# Fitting an antibody to the helical face of Cas2

How does a binder grip a surface crowded with positive charge? The site on this target, the CRISPR-associated endoribonuclease Cas2 from an unclassified Spirochaetota bacterium, is mostly helical and rich in lysine and arginine, with glutamates and hydrophobic side chains among them. Burying such charges costs them their water, which an antibody Fv must repay with suitable partners.

Target sequence: MNTWLILYDIRNNKRLRRIAKLMERYGVRVQKSVFEIMCSEKTLEKIRYKSKAILEEEDSLIIIRLCAKCWQKKIQHGVKTDGIGEYKQYIVL

Starting Fv: VH: EVKLVESGGGLVKPGGSLKLSCAASGFDLSKFDMSWVRQTPEKRLEWVATIFARGRDTYSLDSVKGRFTFFRDNARNTLYLQMSSLRSEDTAMYFCSRLNGPYSMHYWGQGTLVTVSS VL: DVLMTQTPLSLPVGLGDQASISCRSSQSLLGFGGDDALEWYLQKPGQSPKLLIYKASNRASGVPDRFSGSGSGTDFTLKISRVEAEDLGVYYCFQAYDPPPTFGGGTKLEIK

Folding the sequences together gives this model.
């Protein structure tokens, strides 16, 4: 089990909705186009596979493995989101 | 006309290696996602890998990871499958296919037979 | 992995009869866009597989209208309204919605 940060920039509204729905099934939205996902490497491969079926040449998707210490030390301003480690850990779509 | 022709199959002992080719014509191989699918002697179909056009990335069956390597040669418009550490359960007819969209395999080659036997 | 179960395994029919083939998946194939990601392939004797149906009910180009697909979620059916000799072979259902992509075990359509 690892925590992943997934960021995307999707240039088409239909594809944007499809990517967002995909990410919501697996994790928690922390920003408009940023998700925190706690899953195994095998599950991440599935997410990557499904994402590639949606993405086009002009789209961007970035996946970063998070270390627990680094994530605990994040600095937030504005609207607070809870992230996976609190409220959403047991809700998997 | 879209056409795919597999070659390179043969008889090999367990632990051996083979290199399969999928020669494409009638389209630019570099623009399409491609798949390898194999058919066992029992006539079961098994997806082996998808080779994505963008990102030059692959997704493959867990049982072949580390043993099968997939390449594109855009200059020759040919897809390759390098197999190593072959096992008896790898015995199958190997097809390549061109995907139209993310999943649908609209064009298939005729297949090339791989037999792994001692 | 998604298990695809086809029934029957063998289906003998008379020419001109209706044929019906069932495919059941171990997980829902209903995609986020509302389409079921279920496909049907036919492999005629001595040939490679060919796509018949995509998104559960859409006929691929060149497929006769006697072929129809139906169902949603986990239960899918392929029907042939009037079987012709050219329809003989093995029918496979297929999903690539949840990787790894998986096929059903096949249904052999043959003349009685």
């Amino acid at each position: 089990m690892n925590t992943w940060l997934i960021l995307y920039d999707i240039r088409n509204n239909k594809r944007l909705r499809r990517i967002a729905k995909l990410m919501e099934r697996y994790g928690v939205r922390v920003q408009k186009s940023v998700f925190e996902i706690m899953c195994s490497e095998k599950t991440l491969e599935k997410i990557r596979y499904k994402s590639k079926a949606i993405l086009e040449e002009e789209d961007s998707l970035i996946i970063i493995r998070l270390c627990a210490k680094c994530w605990q030390k994040k600095i937030q301003h504005g609207v607070k989101t809870d992230g996976i480690g609190e409220y959403k850990q047991y809700i998997v779509l | 006309e879209v056409k795919l022709v597999e070659s390179g199959g043969g008889l090999v002992k367990p632990g051996g290696s083979l290199k399969l080719s999928c020669a494409a014509s009638g389209f630019d191989l570099s623009k399409f996602d491609m798949s390898w699918v194999r058919q066992t002697p029992e006539k079961r179909l098994e997806w082996v890998a998808t080779i994505f056009a963008r990102g030059r990335d692959t997704y493959s069956l867990d049982s072949v990871k580390g043993r099968f390597t997939f390449f594109r040669d855009n200059a020759r418009n040919t897809l390759y499958l390098q197999m190593s550490s072959l096992r008896s359960e790898d015995t199958a007819m190997y097809f390549c296919s061109r995907l139209n969209g993310p999943y649908s395999m609209h064009y298939w080659g005729q297949g090339t037979l791989v037999t792994v036997s001692s | 992995d998604v298990l695809m179960t086809q029934t029957p395994l063998s289906l003998p029919v008379g020419l001109g009869d209706q044929a019906s083939i069932s495919c059941r998946s171990s997980q829902s194939l209903l995609g986020f866009g509302g389409d079921d990601a279920l496909e049907w392939y036919l492999q005629k004797p001595g040939q490679s597989p060919k796509l018949l149906i995509y998104k559960a009910s859409n006929r691929a180009s060149g497929v006769p209208d006697r072929f129809s697909g139906s169902g949603s979620g986990t239960d899918f059916t392929l029907k042939i309204s009037r079987v012709e000799a050219e329809d003989l072979g093995v029918y496979y259902c297929f999903q690539a919605y949840d990787p790894p992509p998986t096929f059903g075990g096949g249904t052999k359509l043959e003349i009685k």

All structures and outcomes here are model predictions, so experiments might show different effects on binding. Numbering runs sequentially along each chain rather than by an antibody scheme. Binder residues are marked VH or VL, and unmarked residues are the target's. Each candidate is compared with the parent, the best design so far.

## Around Tyr49 and Ala53

What follows from changing VH threonine 50 to asparagine, VH tyrosine 59 to arginine and VL proline 101 to isoleucine?

Result: The candidate scores below the parent, which stays. No reliable bound structure emerges. In the parent, VH Tyr59 rests on Glu45 and Tyr49, while the other two residues graze Tyr49. Arginine may suit this positive face poorly, but no change is tested alone.

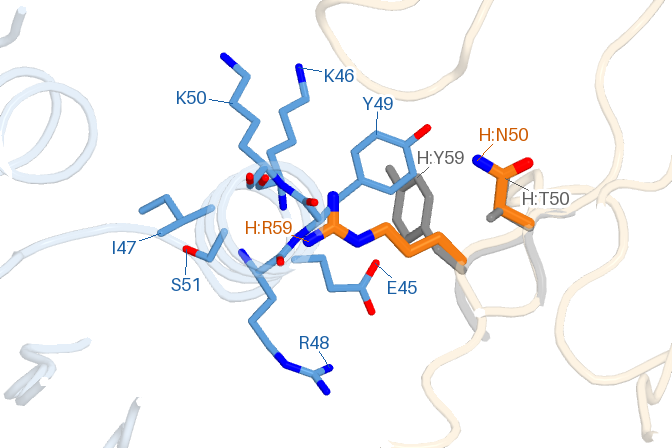
VH Arg59 and Asn50 are overlaid on the parent's pose near Glu45 and Tyr49, with old side chains gray, new ones orange and target residues blue. The close-ups each come from a single predicted structure, whose polar contacts are dashed; the text goes by what most predictions agree on, which may be fewer bonds.

How does VH proline 102 to glycine fare in CDR-H3?

Result: It scores level with the parent and is not kept. Packing on Ala53 fades, as does that of VH Phe52 on Tyr49. New hydrogen bonds to Tyr49 from VH Tyr103 and VL Ala96 may compensate.

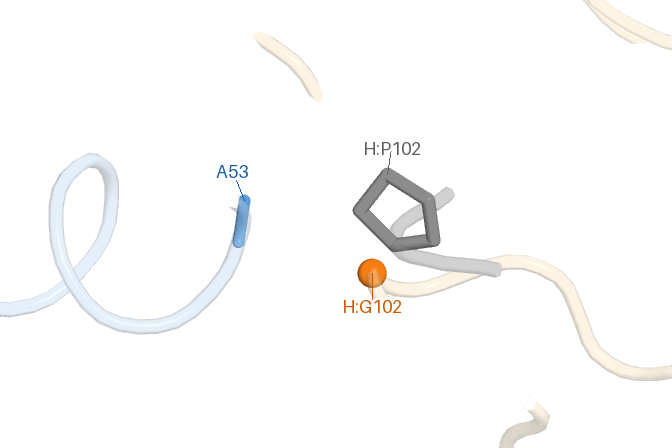
VH proline 102 to glycine is shown beside Ala53.

## The light-chain loops

What about VL phenylalanine 32 to glutamine, tyrosine 97 to aspartate and proline 99 to aspartate together?

Result: The score falls below the parent's, and the set is dropped. The candidate's placement is uncertain. VL Phe32 had covered Lys21, Leu22 and Arg25, and VL Pro99 had lain against Lys46, Tyr49 and Lys50. Added negative charge may not repay the loss of nonpolar surface.

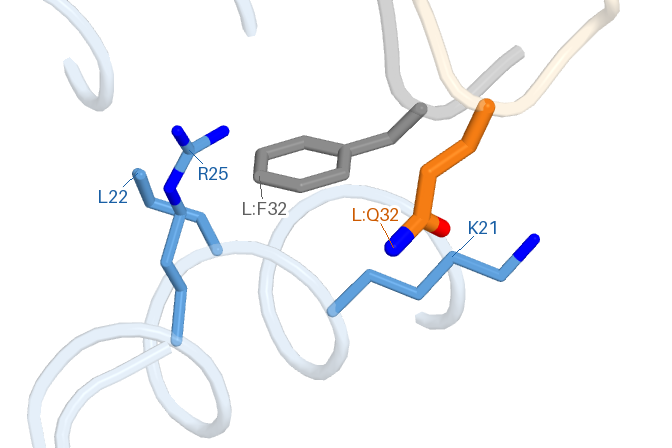
VL Gln32 is overlaid on the parent's pose beside Lys21, Leu22 and Arg25.

Does VL alanine 96 to threonine make a difference?

Result: This candidate scores far above the parent and replaces it. Where alanine only brushes Tyr49, threonine hydrogen-bonds to it through its own backbone. VH Tyr59 and VH Tyr103 bond to Tyr49's backbone, and VL Tyr97 settles against Lys50, though VH Phe52 and VH Arg54 lose some packing. The branched side chain may steady CDR-L3. Similar bonds brought no gain with VH Gly102, so they are probably only part of the explanation.

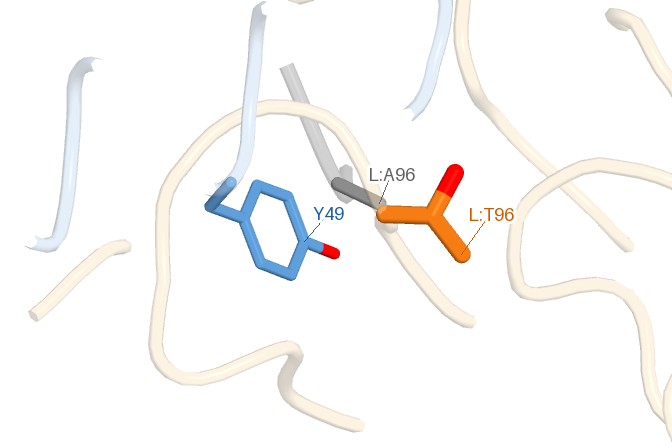
VL alanine 96 to threonine is shown beside Tyr49.

And VL glycine 31 to asparagine?

Result: The two designs score about the same, so the parent remains. Neither residue holds a lasting contact with the target. Elsewhere, VH Arg54 regains packing on Glu57 while VL Tyr97 loses a hydrogen bond to Arg25.

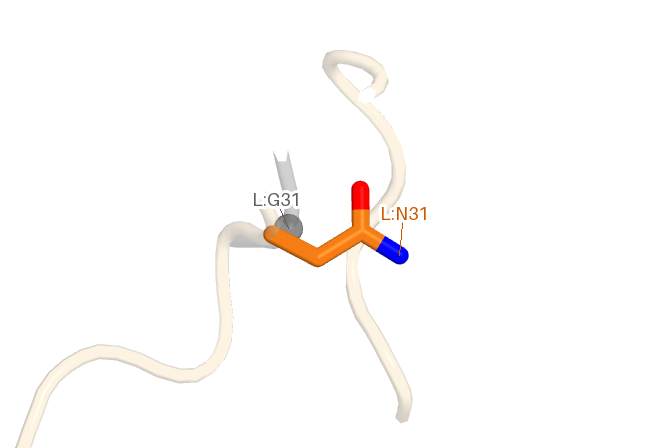
VL glycine 31 to asparagine is shown with no target residue near enough to draw.

## The central helix and its flanks

How do VH arginine 54 to leucine, VL glycine 33 to alanine and VL tyrosine 97 to glutamate combine?

Result: They score below the parent and are discarded. VL Glu97 forms salt bridges with Arg25 and Lys50, but VH Leu54 trades the bridge to Glu57 for packing on Leu55, and VL Ala33 no longer grazes Arg18. Tyr49 loses its bonds to VH Tyr59 and VL Thr96 while gaining one to VH Thr50. New ion pairs do not guarantee a better interface.

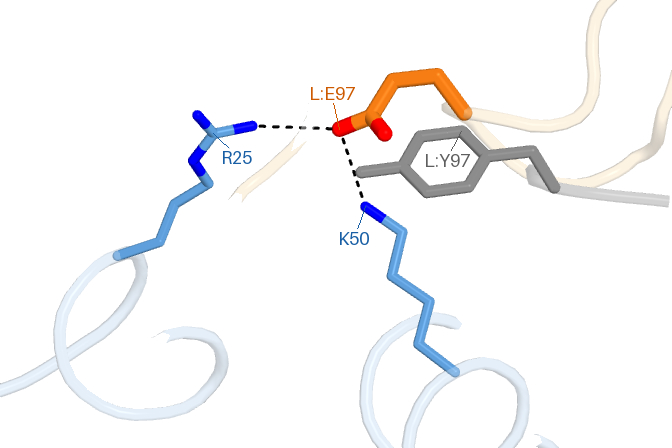
VL tyrosine 97 to glutamate is shown with Arg25 and Lys50.

What happens with VH tyrosine 103 to aspartate?

Result: The candidate lands far below the parent and is rejected. Its binding position cannot be predicted with confidence. The tyrosine had packed on Tyr49 and Ala53 and hydrogen-bonded to Tyr49's backbone. Aspartate probably lacks the reach, and puts charge against an uncharged patch.

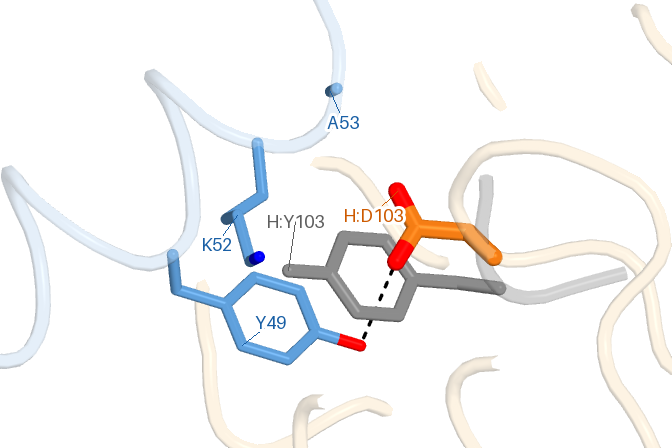
VH tyrosine 103 to aspartate is shown near Tyr49, Lys52 and Ala53.

How does VH tyrosine 59 to tryptophan compare?

Result: It roughly ties the parent, which is retained. The larger ring extends packing from Arg48 and Tyr49 to Glu45 and Lys52, but gives up tyrosine's hydrogen bonds to the target backbone. These effects seem to cancel.

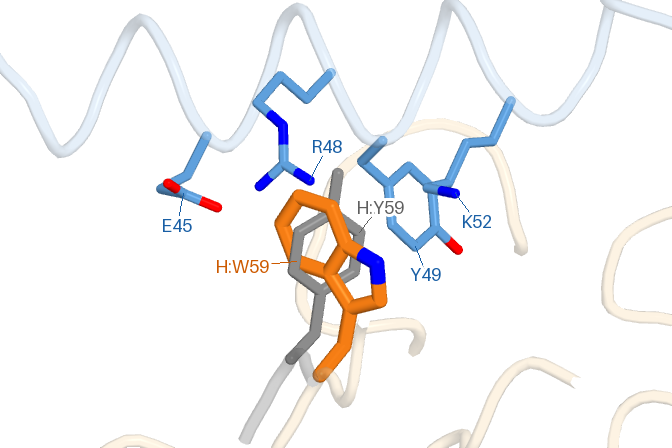
VH tyrosine 59 to tryptophan is shown among Glu45, Arg48, Tyr49 and Lys52.

What comes of VH glycine 55 to aspartate, VL glycine 31 to asparagine and VL proline 99 to isoleucine?

Result: Scoring above the parent, this candidate takes its place with all three changes. VH Asp55 makes a salt bridge to Lys52 where glycine had no stable contact. VL Ile99 keeps the packing on Lys46 and Tyr49, reaches Glu45, and bonds to Lys46 through a backbone that now has the NH proline lacks. VL Asn31 still has no steady partner and was neutral alone, so the gain likely comes from one or both of the others.

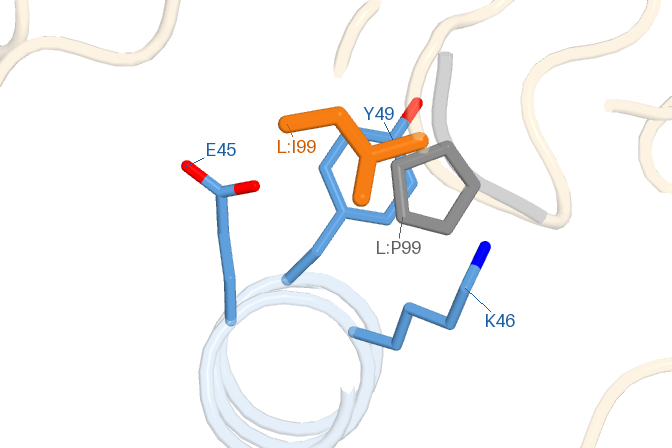
VL proline 99 to isoleucine is shown with Glu45, Lys46 and Tyr49.

## The charged rim

What do VH phenylalanine 52 to tryptophan, VH aspartate 57 to glycine and VL phenylalanine 32 to arginine do?

Result: They score far below the parent, which stands. No dependable complex is predicted. Glycine cannot reproduce the salt bridges from VH Asp57 to Arg48 and Lys52, arginine may be repelled by Lys21 and Arg25, and tryptophan may crowd Lys52. Any of these could contribute.

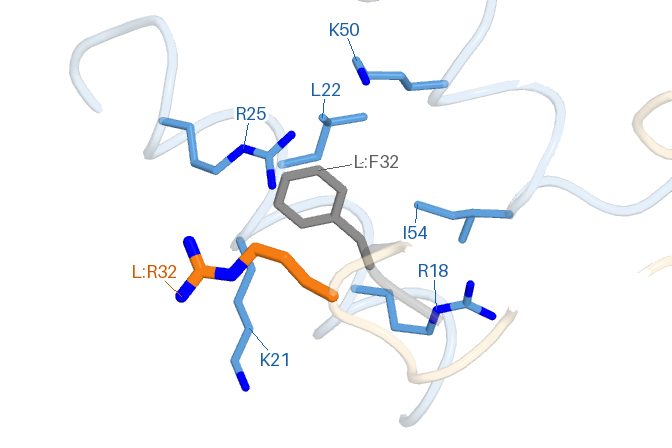
VL phenylalanine 32 to arginine is shown near Lys21, Leu22 and Arg25.

Where do VH arginine 54 to lysine, VH aspartate 55 to threonine and VL aspartate 98 to glutamine leave the design?

Result: It ends far below the parent and is set aside. VH Lys54 still touches Glu57 but loses the bond to its backbone. VH Thr55 hardly meets Lys52, and VL Gln98 offers only a hydrogen bond to Lys50 in place of salt bridges to Lys46 and Lys50. Losing the acids is the likeliest cost.

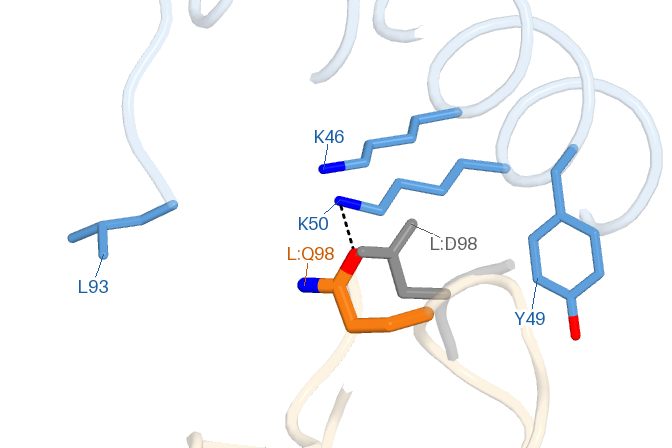
VL aspartate 98 to glutamine is shown with Lys46, Tyr49 and Lys50.

How about VH phenylalanine 52 to tyrosine, VH arginine 54 to serine and VL phenylalanine 32 to tyrosine?

Result: The combination scores below the parent and goes no further. Both tyrosines preserve the old packing, and VL Tyr32 adds a hydrogen bond to Arg25. VH Ser54 loses touch with Glu57, which suggests that the short side chain is the weakness.

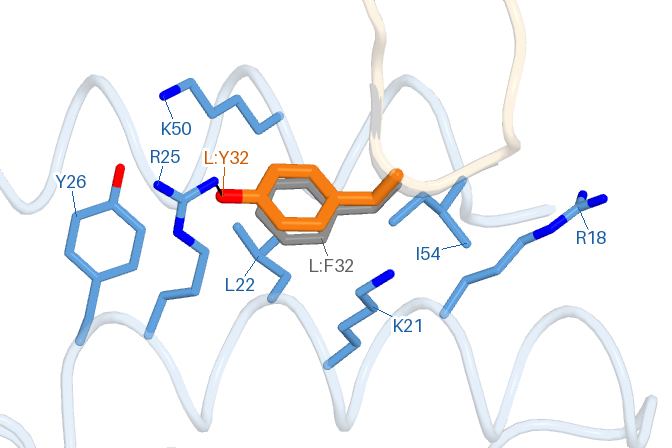
VL phenylalanine 32 to tyrosine is shown near Lys21, Leu22 and Arg25.

## CDR-L1 and the third loops

What is the effect of VH tyrosine 103 to asparagine, VL phenylalanine 32 to tyrosine and VL glycine 33 to phenylalanine?

Result: The score drops far below that of the parent, which is kept. VL Tyr32 bonds to Arg25 but leaves Lys21, and VL Phe33 exchanges a backbone hydrogen bond to Arg18 for packing on Arg18 and Ile54. VH Asn103 scarcely reaches Tyr49, which also loses its bonds to VH Tyr59 and VL Thr96. As with aspartate, shortening VH Tyr103 appears costly.

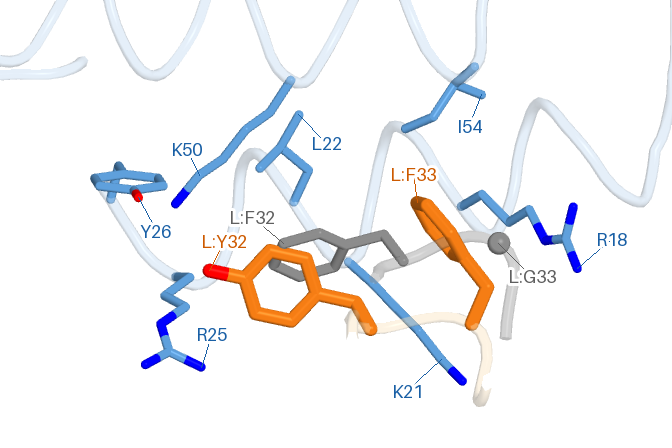
VL Tyr32 and Phe33 are shown near Arg18, Leu22, Arg25 and Ile54.

What about VL glycine 33 to tryptophan, aspartate 98 to glutamine and isoleucine 99 to methionine?

Result: This set scores far below the parent and is not adopted. VL Trp33 lies on Arg18 and Ile54 without glycine's backbone bond. VL Gln98 again forfeits the salt bridges, and VL Met99 retains only Tyr49. Both thus release Lys46, plausibly outweighing the new packing.

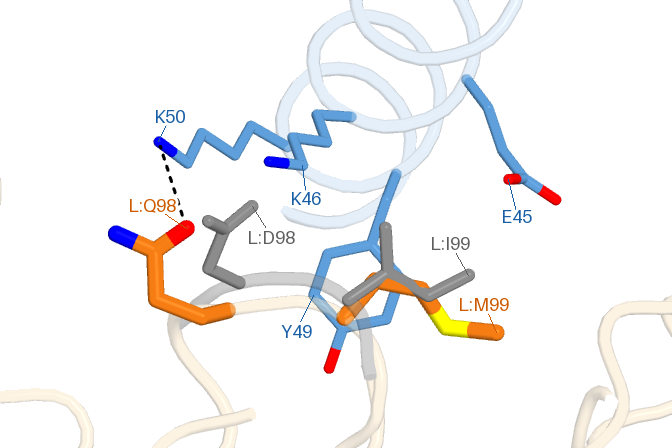
VL Gln98 and Met99 are shown with Glu45, Lys46, Tyr49 and Lys50.

How do VH tyrosine 103 to histidine, VL tyrosine 97 to phenylalanine and VL aspartate 98 to alanine perform?

Result: Far below the parent is where they score, so it is unchanged. The predicted binding arrangement is unreliable. The changes remove the hydroxyls that bonded to Tyr49's backbone and Arg25, along with the charge that held Lys46 and Lys50. Their separate costs are unknown.

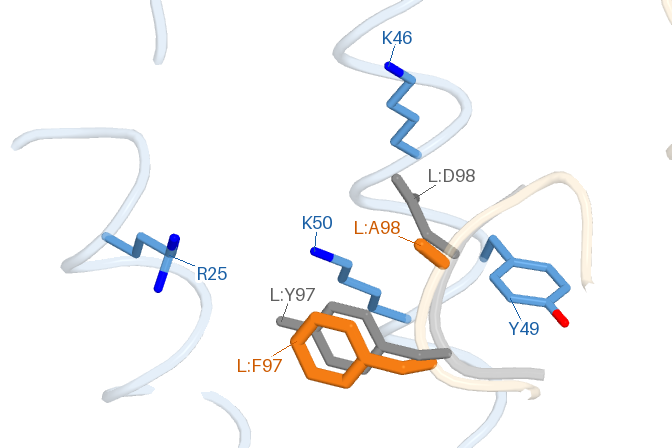
VL Ala98 and Phe97 are shown near Arg25, Lys46, Tyr49 and Lys50.

What follows from VH arginine 54 to lysine, VL phenylalanine 32 to glutamate and VL proline 101 to asparagine?

Result: The candidate scores above the parent and succeeds it. VH Lys54 forms a salt bridge with Glu57. VL Glu32 packs on Arg18, Lys21 and Leu22 while pairing with Arg25, and VL Asn101 turns packing on Tyr49 into a hydrogen bond. VH Tyr103 gains a bond to Ala53's backbone, although VH Tyr59 loses its bond to Tyr49 and VH Pro102 leaves Ala53. Better charge and polar matching is a reasonable explanation, but no single change can take the credit.

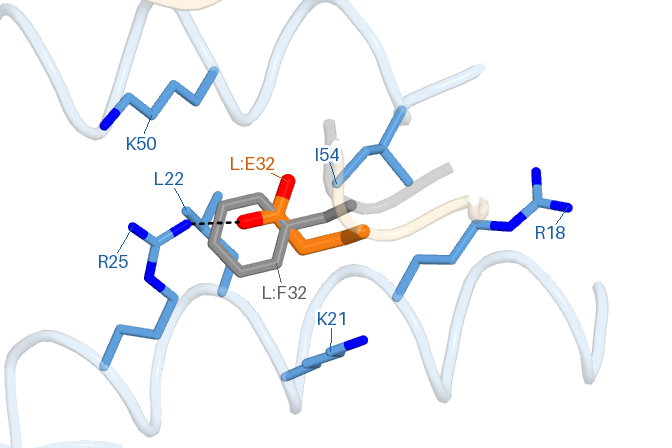
VL phenylalanine 32 to glutamate is shown among Arg18, Lys21, Leu22 and Arg25.

## What the site asks of a binder

That candidate is the best overall, scoring far above the start with a confidently predicted interface. It carries VH Lys54 and Asp55, and VL Asn31, Glu32, Thr96, Ile99 and Asn101.

Final Fv: VH: EVKLVESGGGLVKPGGSLKLSCAASGFDLSKFDMSWVRQTPEKRLEWVATIFAKDRDTYSLDSVKGRFTFFRDNARNTLYLQMSSLRSEDTAMYFCSRLNGPYSMHYWGQGTLVTVSS VL: DVLMTQTPLSLPVGLGDQASISCRSSQSLLNEGGDDALEWYLQKPGQSPKLLIYKASNRASGVPDRFSGSGSGTDFTLKISRVEAEDLGVYYCFQTYDIPNTFGGGTKLEIK

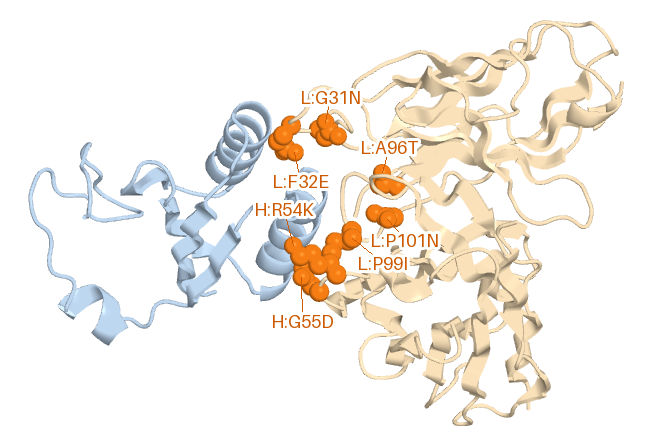
The final complex shows the target in pale blue, the binder in pale orange and side chains that differ from the start as orange spheres.

The predictions favor surrounding Tyr49 with packing and hydrogen bonds. The firmest single-change evidence supports tyrosine at VH 103 and threonine at VL 96. VH 59 accepts tyrosine or tryptophan, while VL Ile99 and VL Asn101 complete the patch.

Around it, the predictions favor matched charges, though this evidence comes from combined changes. Acids at VL 98 meet Lys46 and Lys50, at VH 57 meet Arg48 and Lys52, at VH 55 meet Lys52, and at VL 32 meet Arg25. A long basic side chain at VH 54 reaches Glu57.

They disfavor candidates that shorten VH Tyr103, neutralize the acids, enlarge VL Gly33 or replace VL Tyr97. Negative charge appears useful where it meets a lysine or arginine while leaving the contacts around Tyr49 intact.